# Substitutions in a minibinder against a universal stress protein

The target was a universal stress protein from Peptoniphilaceae.

Target sequence: MYDKILVPIDGSRDSYCALKEAELLAKTFHSKLIILTVLTDTNIIEHYPGDFLTTDFKKAQADRAESILEKAKEQMKYDGAIETCYRIGRASEEIIACAEENKVNLIVMGSRGLGGFSRTLLGSVSDRVLNGAKVPVLINKETCRI

Starting binder: DRELRILQLEYFNVILFLAEQGDIEEAERGLKELFENFPGLEEIKKEYEKVFKEEVKKVKKARKSR

Structure prediction before any mutation:
Amino acid sequence: MYDKILVPIDGSRDSYCALKEAELLAKTFHSKLIILTVLTDTNIIEHYPGDFLTTDFKKAQADRAESILEKAKEQMKYDGAIETCYRIGRASEEIIACAEENKVNLIVMGSRGLGGFSRTLLGSVSDRVLNGAKVPVLINKETCRI
Amino acid sequence: DRELRILQLEYFNVILFLAEQGDIEEAERGLKELFENFPGLEEIKKEYEKVFKEEVKKVKKARKSR
Repeated sequence: MYDKILVPIDGSRDSYCALKEAELLAKTFHSKLIILTVLTDTNIIEHYPGDFLTTDFKKAQADRAESILEKAKEQMKYDGAIETCYRIGRASEEIIACAEENKVNLIVMGSRGLGGFSRTLLGSVSDRVLNGAKVPVLINKETCRI
Repeated sequence: DRELRILQLEYFNVILFLAEQGDIEEAERGLKELFENFPGLEEIKKEYEKVFKEEVKKVKKARKSR
């Protein structure tokens, strides 16, 4: 039934909890999991000097994405097909595009970002994904212990 | 501007990541540069500093426990 499941993650507790729910579904349906993180394109603001900090901002951004995906793989016990990747752009747009390009059958994502500061990033993204996706979207609420 | 706020948050998350990796001096420099280069952060500066200090405290505790 769900042959391919897309799981967007952003490093928040909610996103890793959503991944845990998707793992349970994948075990049940023998699905391929596609784990995606989306990096904000720092060049999207015309007059903003997004590269100003240090020469290493883009490297640190990529290293963080790699750390997020590595942590996701480390928590997985599923022995089926798992793919990890990242994209650069607007999160909702890249999630929907990834789902269409890979012909996924289900998107599983958290309801909101967690952590001390990142309170709304994934939440506003999930609303837009719900409005734009052409496949079912499962919104996981905070129920997992990590 | 919503796009600007999203970029500010991404930038701050990268700063927190640097601190988490133990690159505390670079993270501190990054935080200073964030406030210098992103206009309109004055109202939330204290909250950013609070979150950053809490992250640094966690990193220092973890290093002493190891």

All structures and binding effects described here came from computational prediction, not from experiment.

## L9->V/E10->D/F12->Y

Predicted affinity was far lower for L9->V/E10->D/F12->Y than for the starting design, the first parent. In the binder's first helix, L9 and F12 had rested against target F117, with L9 also reaching L121, while E10 hydrogen-bonded to target Q61. The variant could not be placed reliably. Shorter side chains may have fallen short of these partners, but no single substitution can be blamed.

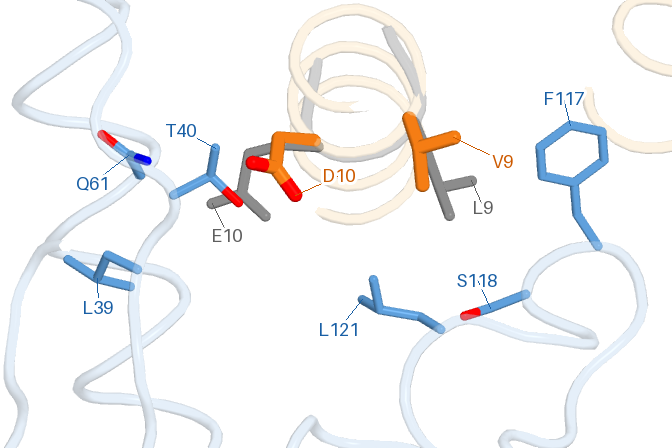
E10->D and L9->V overlaid on the parent's pose near target T40, Q61, F117 and L121, with old side chains gray, new ones orange and target residues blue. Only one of the repeated predictions is pictured each time, with dashes for its possible hydrogen bonds; the discussion ignores those that don't recur across predictions.

## L34->P

L34->P lowered predicted affinity. L34, in the binder's second helix, had no consistent target contact, yet the variant's placement became uncertain. Proline cannot donate a backbone hydrogen bond, so it probably disturbed the helix.

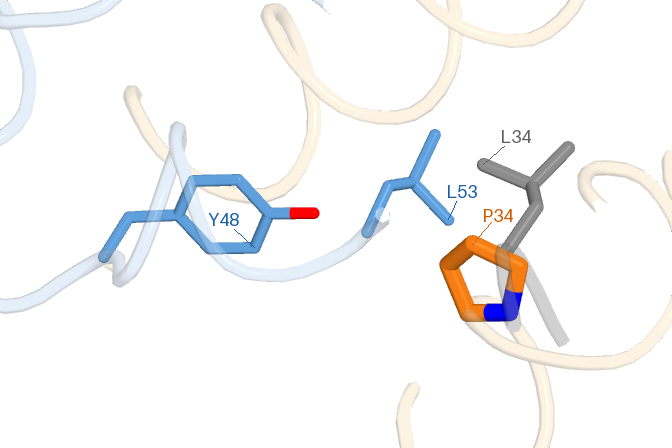
L34->P overlaid on the parent's pose, with target Y48 and L53.

## L7->H/L9->R/F17->K

With L7->H/L9->R/F17->K, predicted affinity was much lower. Binder L7 had lain against target T42, I45 and Y48, L9 against F117 and L121, and F17 along D63, R64 and S67. No dependable binding mode emerged, plausibly because polar groups replaced hydrophobic ones along the first helix.

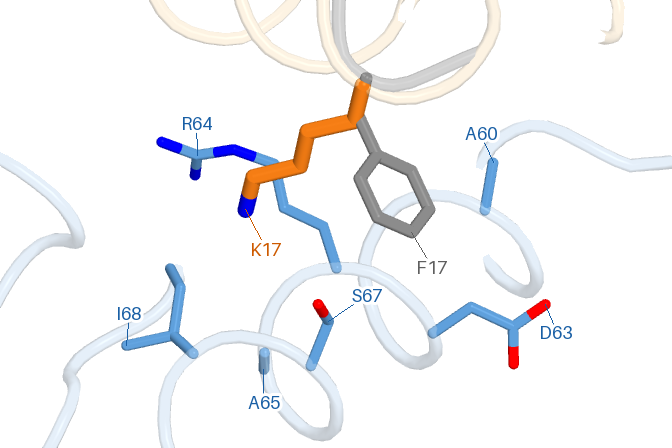
F17->K overlaid on the parent's pose, near target D63, R64 and S67.

## E10->A

E10->A alone gave far lower predicted affinity and no well-defined complex. Alanine cannot make the glutamate's hydrogen bond to target Q61 and offers little surface to T40. That polar connection appeared to help position the first helix.

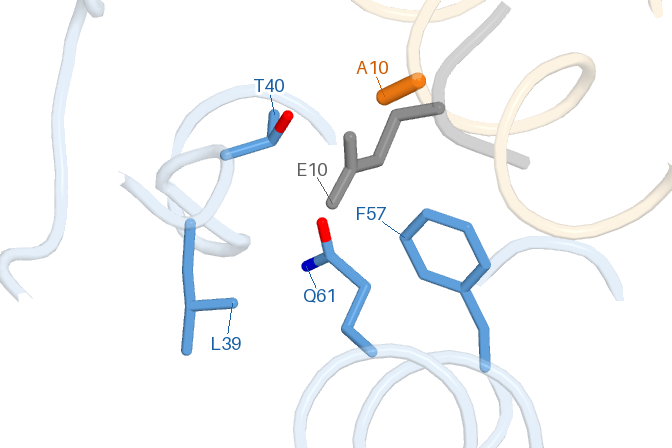
E10->A with target L39, T40, F57 and Q61.

## E10->A/F17->Q/N37->F

Predicted affinity was also far lower for E10->A/F17->Q/N37->F, which had no reliable placement. Besides removing E10, it took the F17 ring from the target helix around R64 and enlarged binder N37, beside target F52. E10->A had been damaging enough alone, so the other substitutions could not be judged.

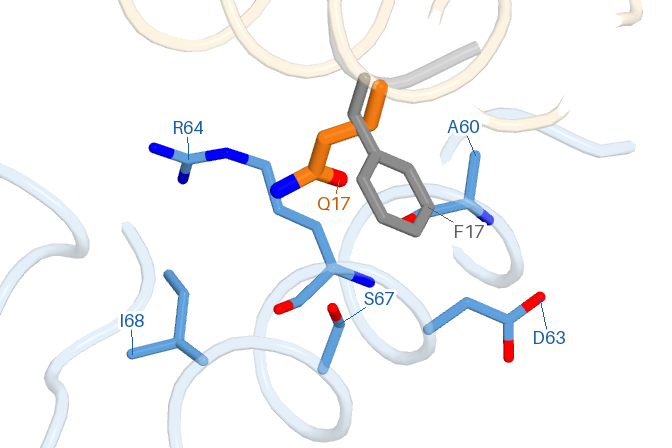
F17->Q overlaid on the parent's pose, near target D63, R64 and S67.

## D1->E/E3->V/L9->I

D1->E/E3->V/L9->I left predicted affinity far lower and the complex unresolved. Binder D1 had no stable partner, but E3 had touched target I45 and paired with R90. Valine and isoleucine branch near the backbone and suit helices less well, and isoleucine may also have fitted poorly against target F117 and L121.

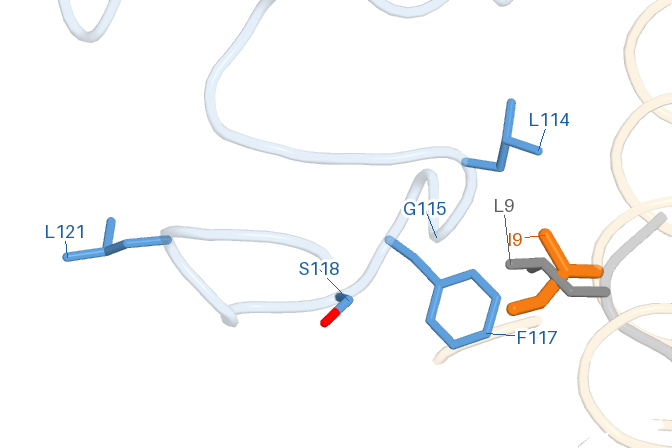
L9->I with target L114, F117, S118 and L121.

## D1->S/E3->R/F17->L

A much lower predicted affinity followed D1->S/E3->R/F17->L, again without a trustworthy complex. Arginine at binder position 3 could have turned attraction to target R90 into repulsion, while leucine lacked the flat face that F17 had presented to R64. Either might have contributed.

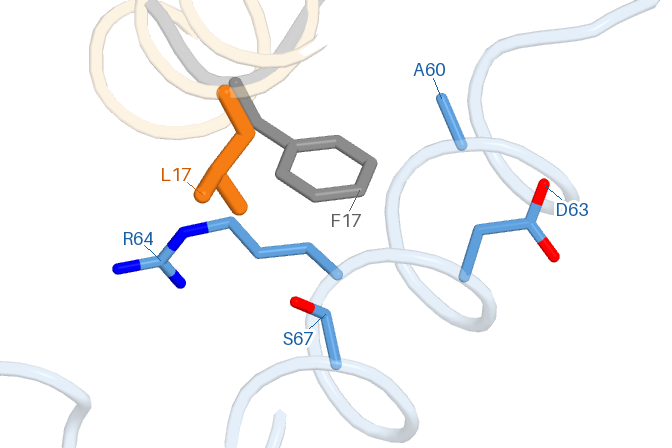
F17->L overlaid on the parent's pose, near target D63, R64 and S67.

## Y11->E/F17->K/E33->D

For Y11->E/F17->K/E33->D, predicted affinity was far lower and placement uncertain. Binder Y11 had sat against target L53 and F57, an unwelcoming surface for a carboxylate, and lysine at 17 would have approached the positive R64. Binder E33 had only grazed L53, so the lost aromatic rings seem the likelier cause.

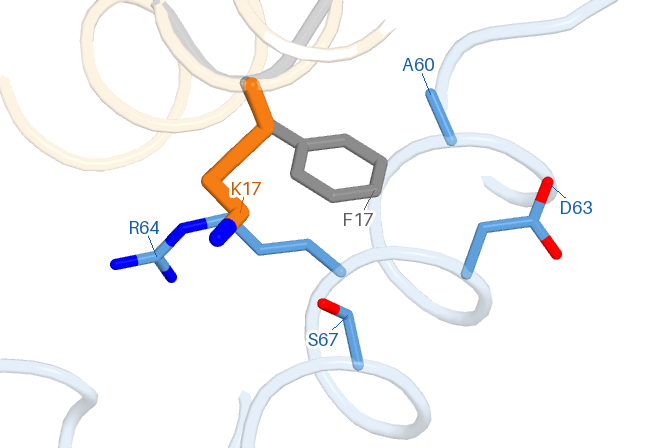
Y11->E/F17->K/E33->D at position 17, showing F17->K overlaid on the parent's pose near target D63, R64 and S67.

## E3->Q

Predicted affinity was essentially unchanged by E3->Q. The glutamine gave up the salt bridge to target R90 and shifted from I45 to I44. Elsewhere, binder E26 left the like-charged target D56 and hydrogen-bonded to T55, while V14 lost target A60. The salt bridge thus looked dispensable, though these shifts may have compensated. The starting design remained the parent.

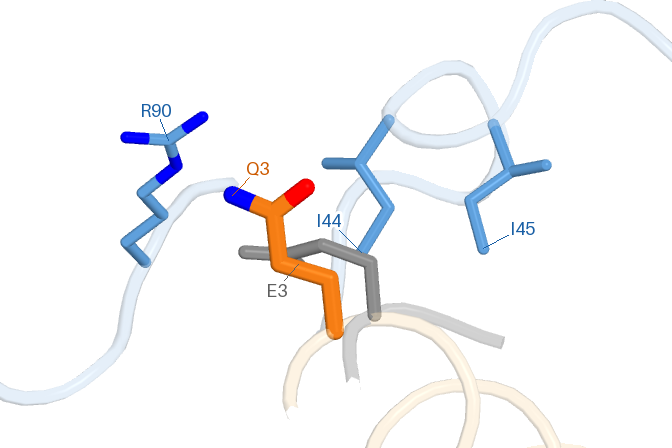
E3->Q with target I44, I45 and R90.

## E47->W

E47->W produced a far lower predicted affinity. E47, in the binder's third helix, had leaned on target F117. Tryptophan might seem a natural partner for that ring, but no convincing complex formed. It may have been too bulky where binder L9, F12, Y48 and V51 already surrounded F117.

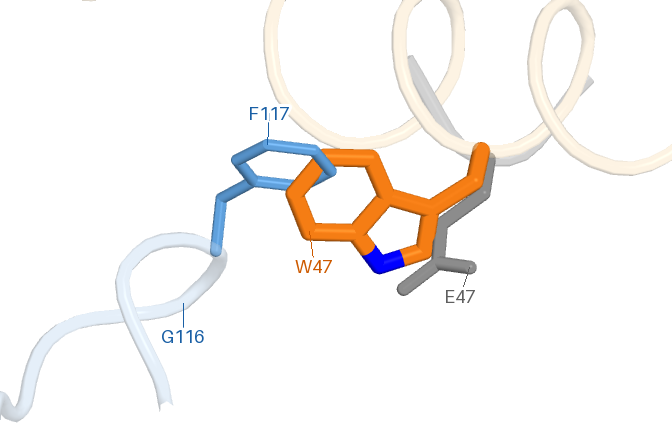
E47->W overlaid on the parent's pose, with target G116 and F117.

## R2->W

R2->W raised predicted affinity, and the variant became the parent. Near the start of the binder's first helix, R2 had faced the like charge of target R128. Tryptophan instead settled against R128 and L122. Relieving the repulsion and covering nonpolar surface probably both helped.

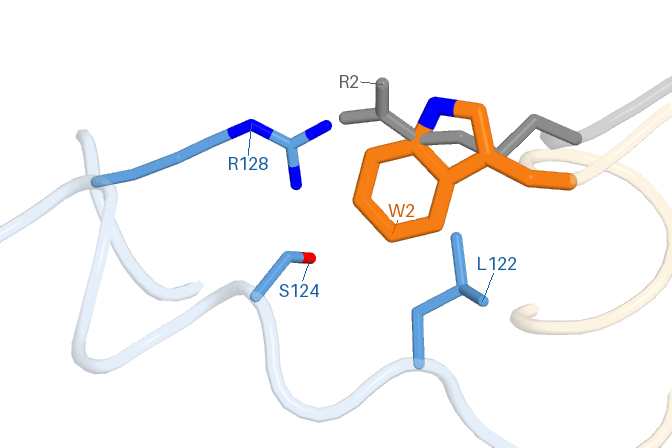
R2->W with target L122, S124 and R128.

## I6->A/E26->K/E33->Q

Predicted affinity was higher again with I6->A/E26->K/E33->Q, which was carried forward. Binder I6 had only brushed target T40 and L121, whereas alanine sat against L121. In the second helix, K26 formed a salt bridge with target D56, where the parent's glutamate had no lasting contact. Q33 extended from target L53 to G50 and F52, hydrogen-bonding to the backbone of F52 and L53.

Binder L18 also gained target F52, while N37 and F38 lost it and N13 lost R64. Better complementarity around target G50 to D56 is a plausible explanation, though no substitution was isolated.

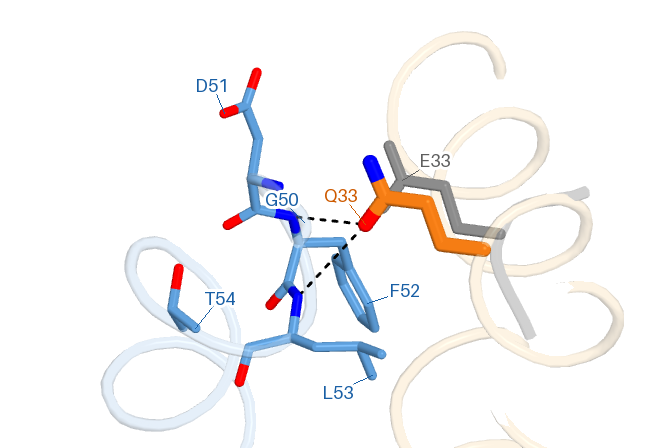
E33->Q with target G50, D51, F52 and L53.

## R5->S/E10->H/F17->Y

R5->S/E10->H/F17->Y gave much lower predicted affinity. Neither residue at binder position 5 engaged the target steadily, and Y17 kept the phenylalanine's partners. Like E10, H10 hydrogen-bonded to target T40 and Q61, and it also touched F57. Binder L7 lost target T42, while N37 gained a bond to the P49 backbone. These contacts do not explain so large a drop.

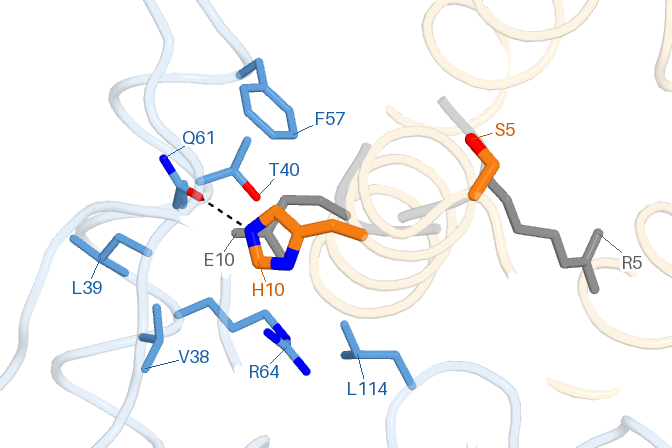
E10->H and R5->S with target T40, F57, Q61 and R64.

## L7->Y/E10->L/V14->A

Predicted affinity was far lower with L7->Y/E10->L/V14->A, and the binding mode was undefined. Leucine could not reproduce E10's hydrogen bonds to target Q61 and the T40 backbone. Tyrosine may also have crowded target T40, T42 and I45, while alanine offered less than V14 to F57, A60 and Q61.

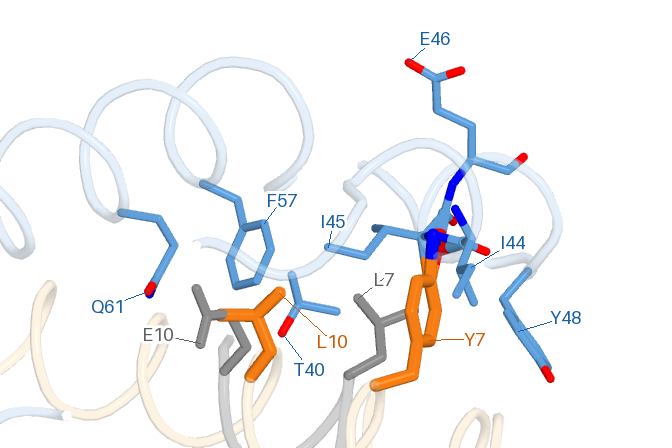
L7->Y and E10->L with target T40, I45, F57 and Q61.

## Y11->F/N13->I/R63->K

The variant Y11->F/N13->I/R63->K had lower predicted affinity. Binder position 11 kept target I45 and F57 but exchanged L53 for T42. I13 retained target L114 and added R64, and binder position 63 stayed clear of the interface. E10 lost its hydrogen bond to the target T40 backbone, which may have outweighed the added contact.

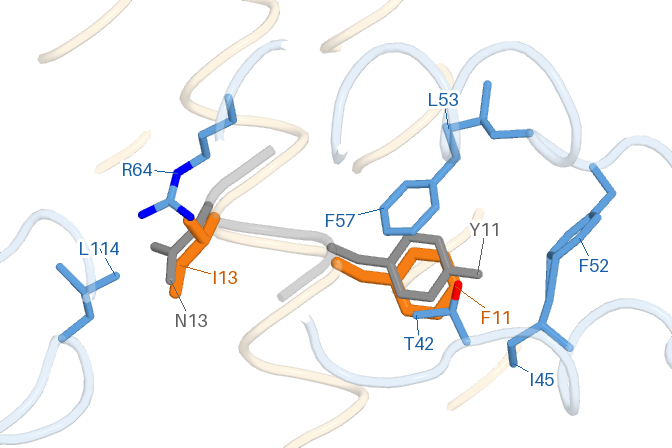
Y11->F and N13->I with target T42, I45, L53, F57, R64 and L114.

## L7->A/Q33->E/F38->M

L7->A/Q33->E/F38->M yielded higher predicted affinity and replaced the parent. Binder A7 kept target T42 and I45 while releasing T40. In the binder loop after the second helix, flexible M38 reached target I45 and Y48, where F38 had no steady partner. The restored E33 hydrogen-bonded to the target backbone at D51 and F52 instead of F52 and L53, despite D51's like charge.

Binder E10 gained target T42, Y11 gained F52, and N37 bonded to the P49 backbone. The smaller residue at 7 may have let its neighbors settle closer, but the improvement belongs to the combination.

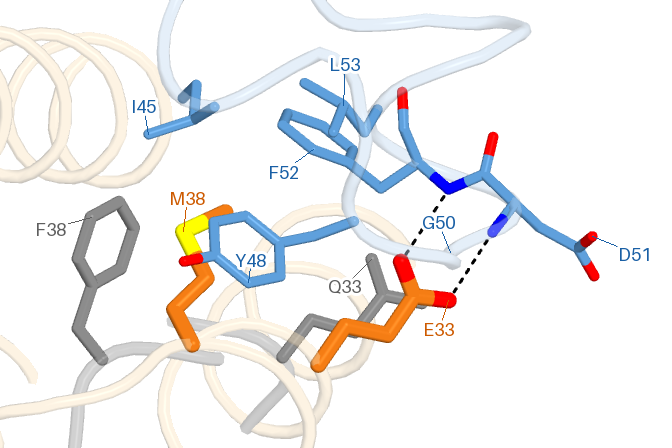
Q33->E and F38->M with target I45, Y48, D51 and F52.

## What the target wants from a binder

The best design carried R2->W/I6->A/L7->A/E26->K/F38->M. Its interface was modelled confidently, and its predicted affinity was far higher than at the start.

Final binder: DWELRAAQLEYFNVILFLAEQGDIEKAERGLKELFENMPGLEEIKKEYEKVFKEEVKKVKKARKSR

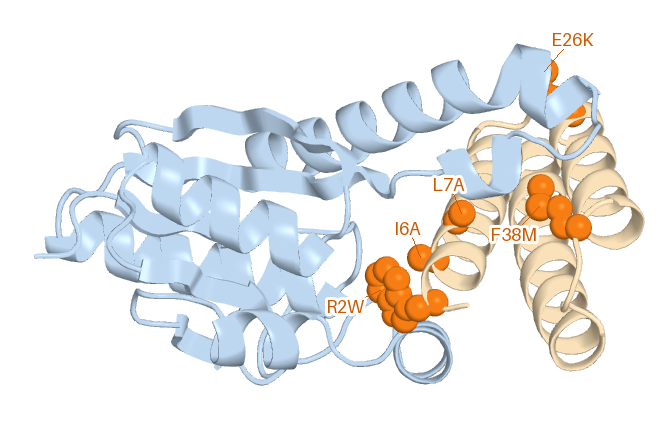
The final complex, with the target pale blue, the binder pale orange and side chains differing from the start as orange spheres.

The predictions favor a first helix with glutamate at 10, beside target T40 and hydrogen-bonded to Q61. Every variant replacing it fared far worse, although only alanine was tested alone. Around it, they favor keeping L9 against target F117, Y11 and V14 against F57, and F17 along R64, on evidence from combined substitutions.

Tryptophan at binder position 2 was favored on its own, and finally lay against target R90 and L122. In combination, the predictions also favor small residues at 6 and 7, a positive charge at 26 facing target D56, glutamate or glutamine at 33 bonding to the backbone around target F52, and methionine at 38 against I45 and Y48.

They disfavor proline at binder position 34, tryptophan at 47 and, less certainly, charges in place of the first helix's hydrophobic contacts.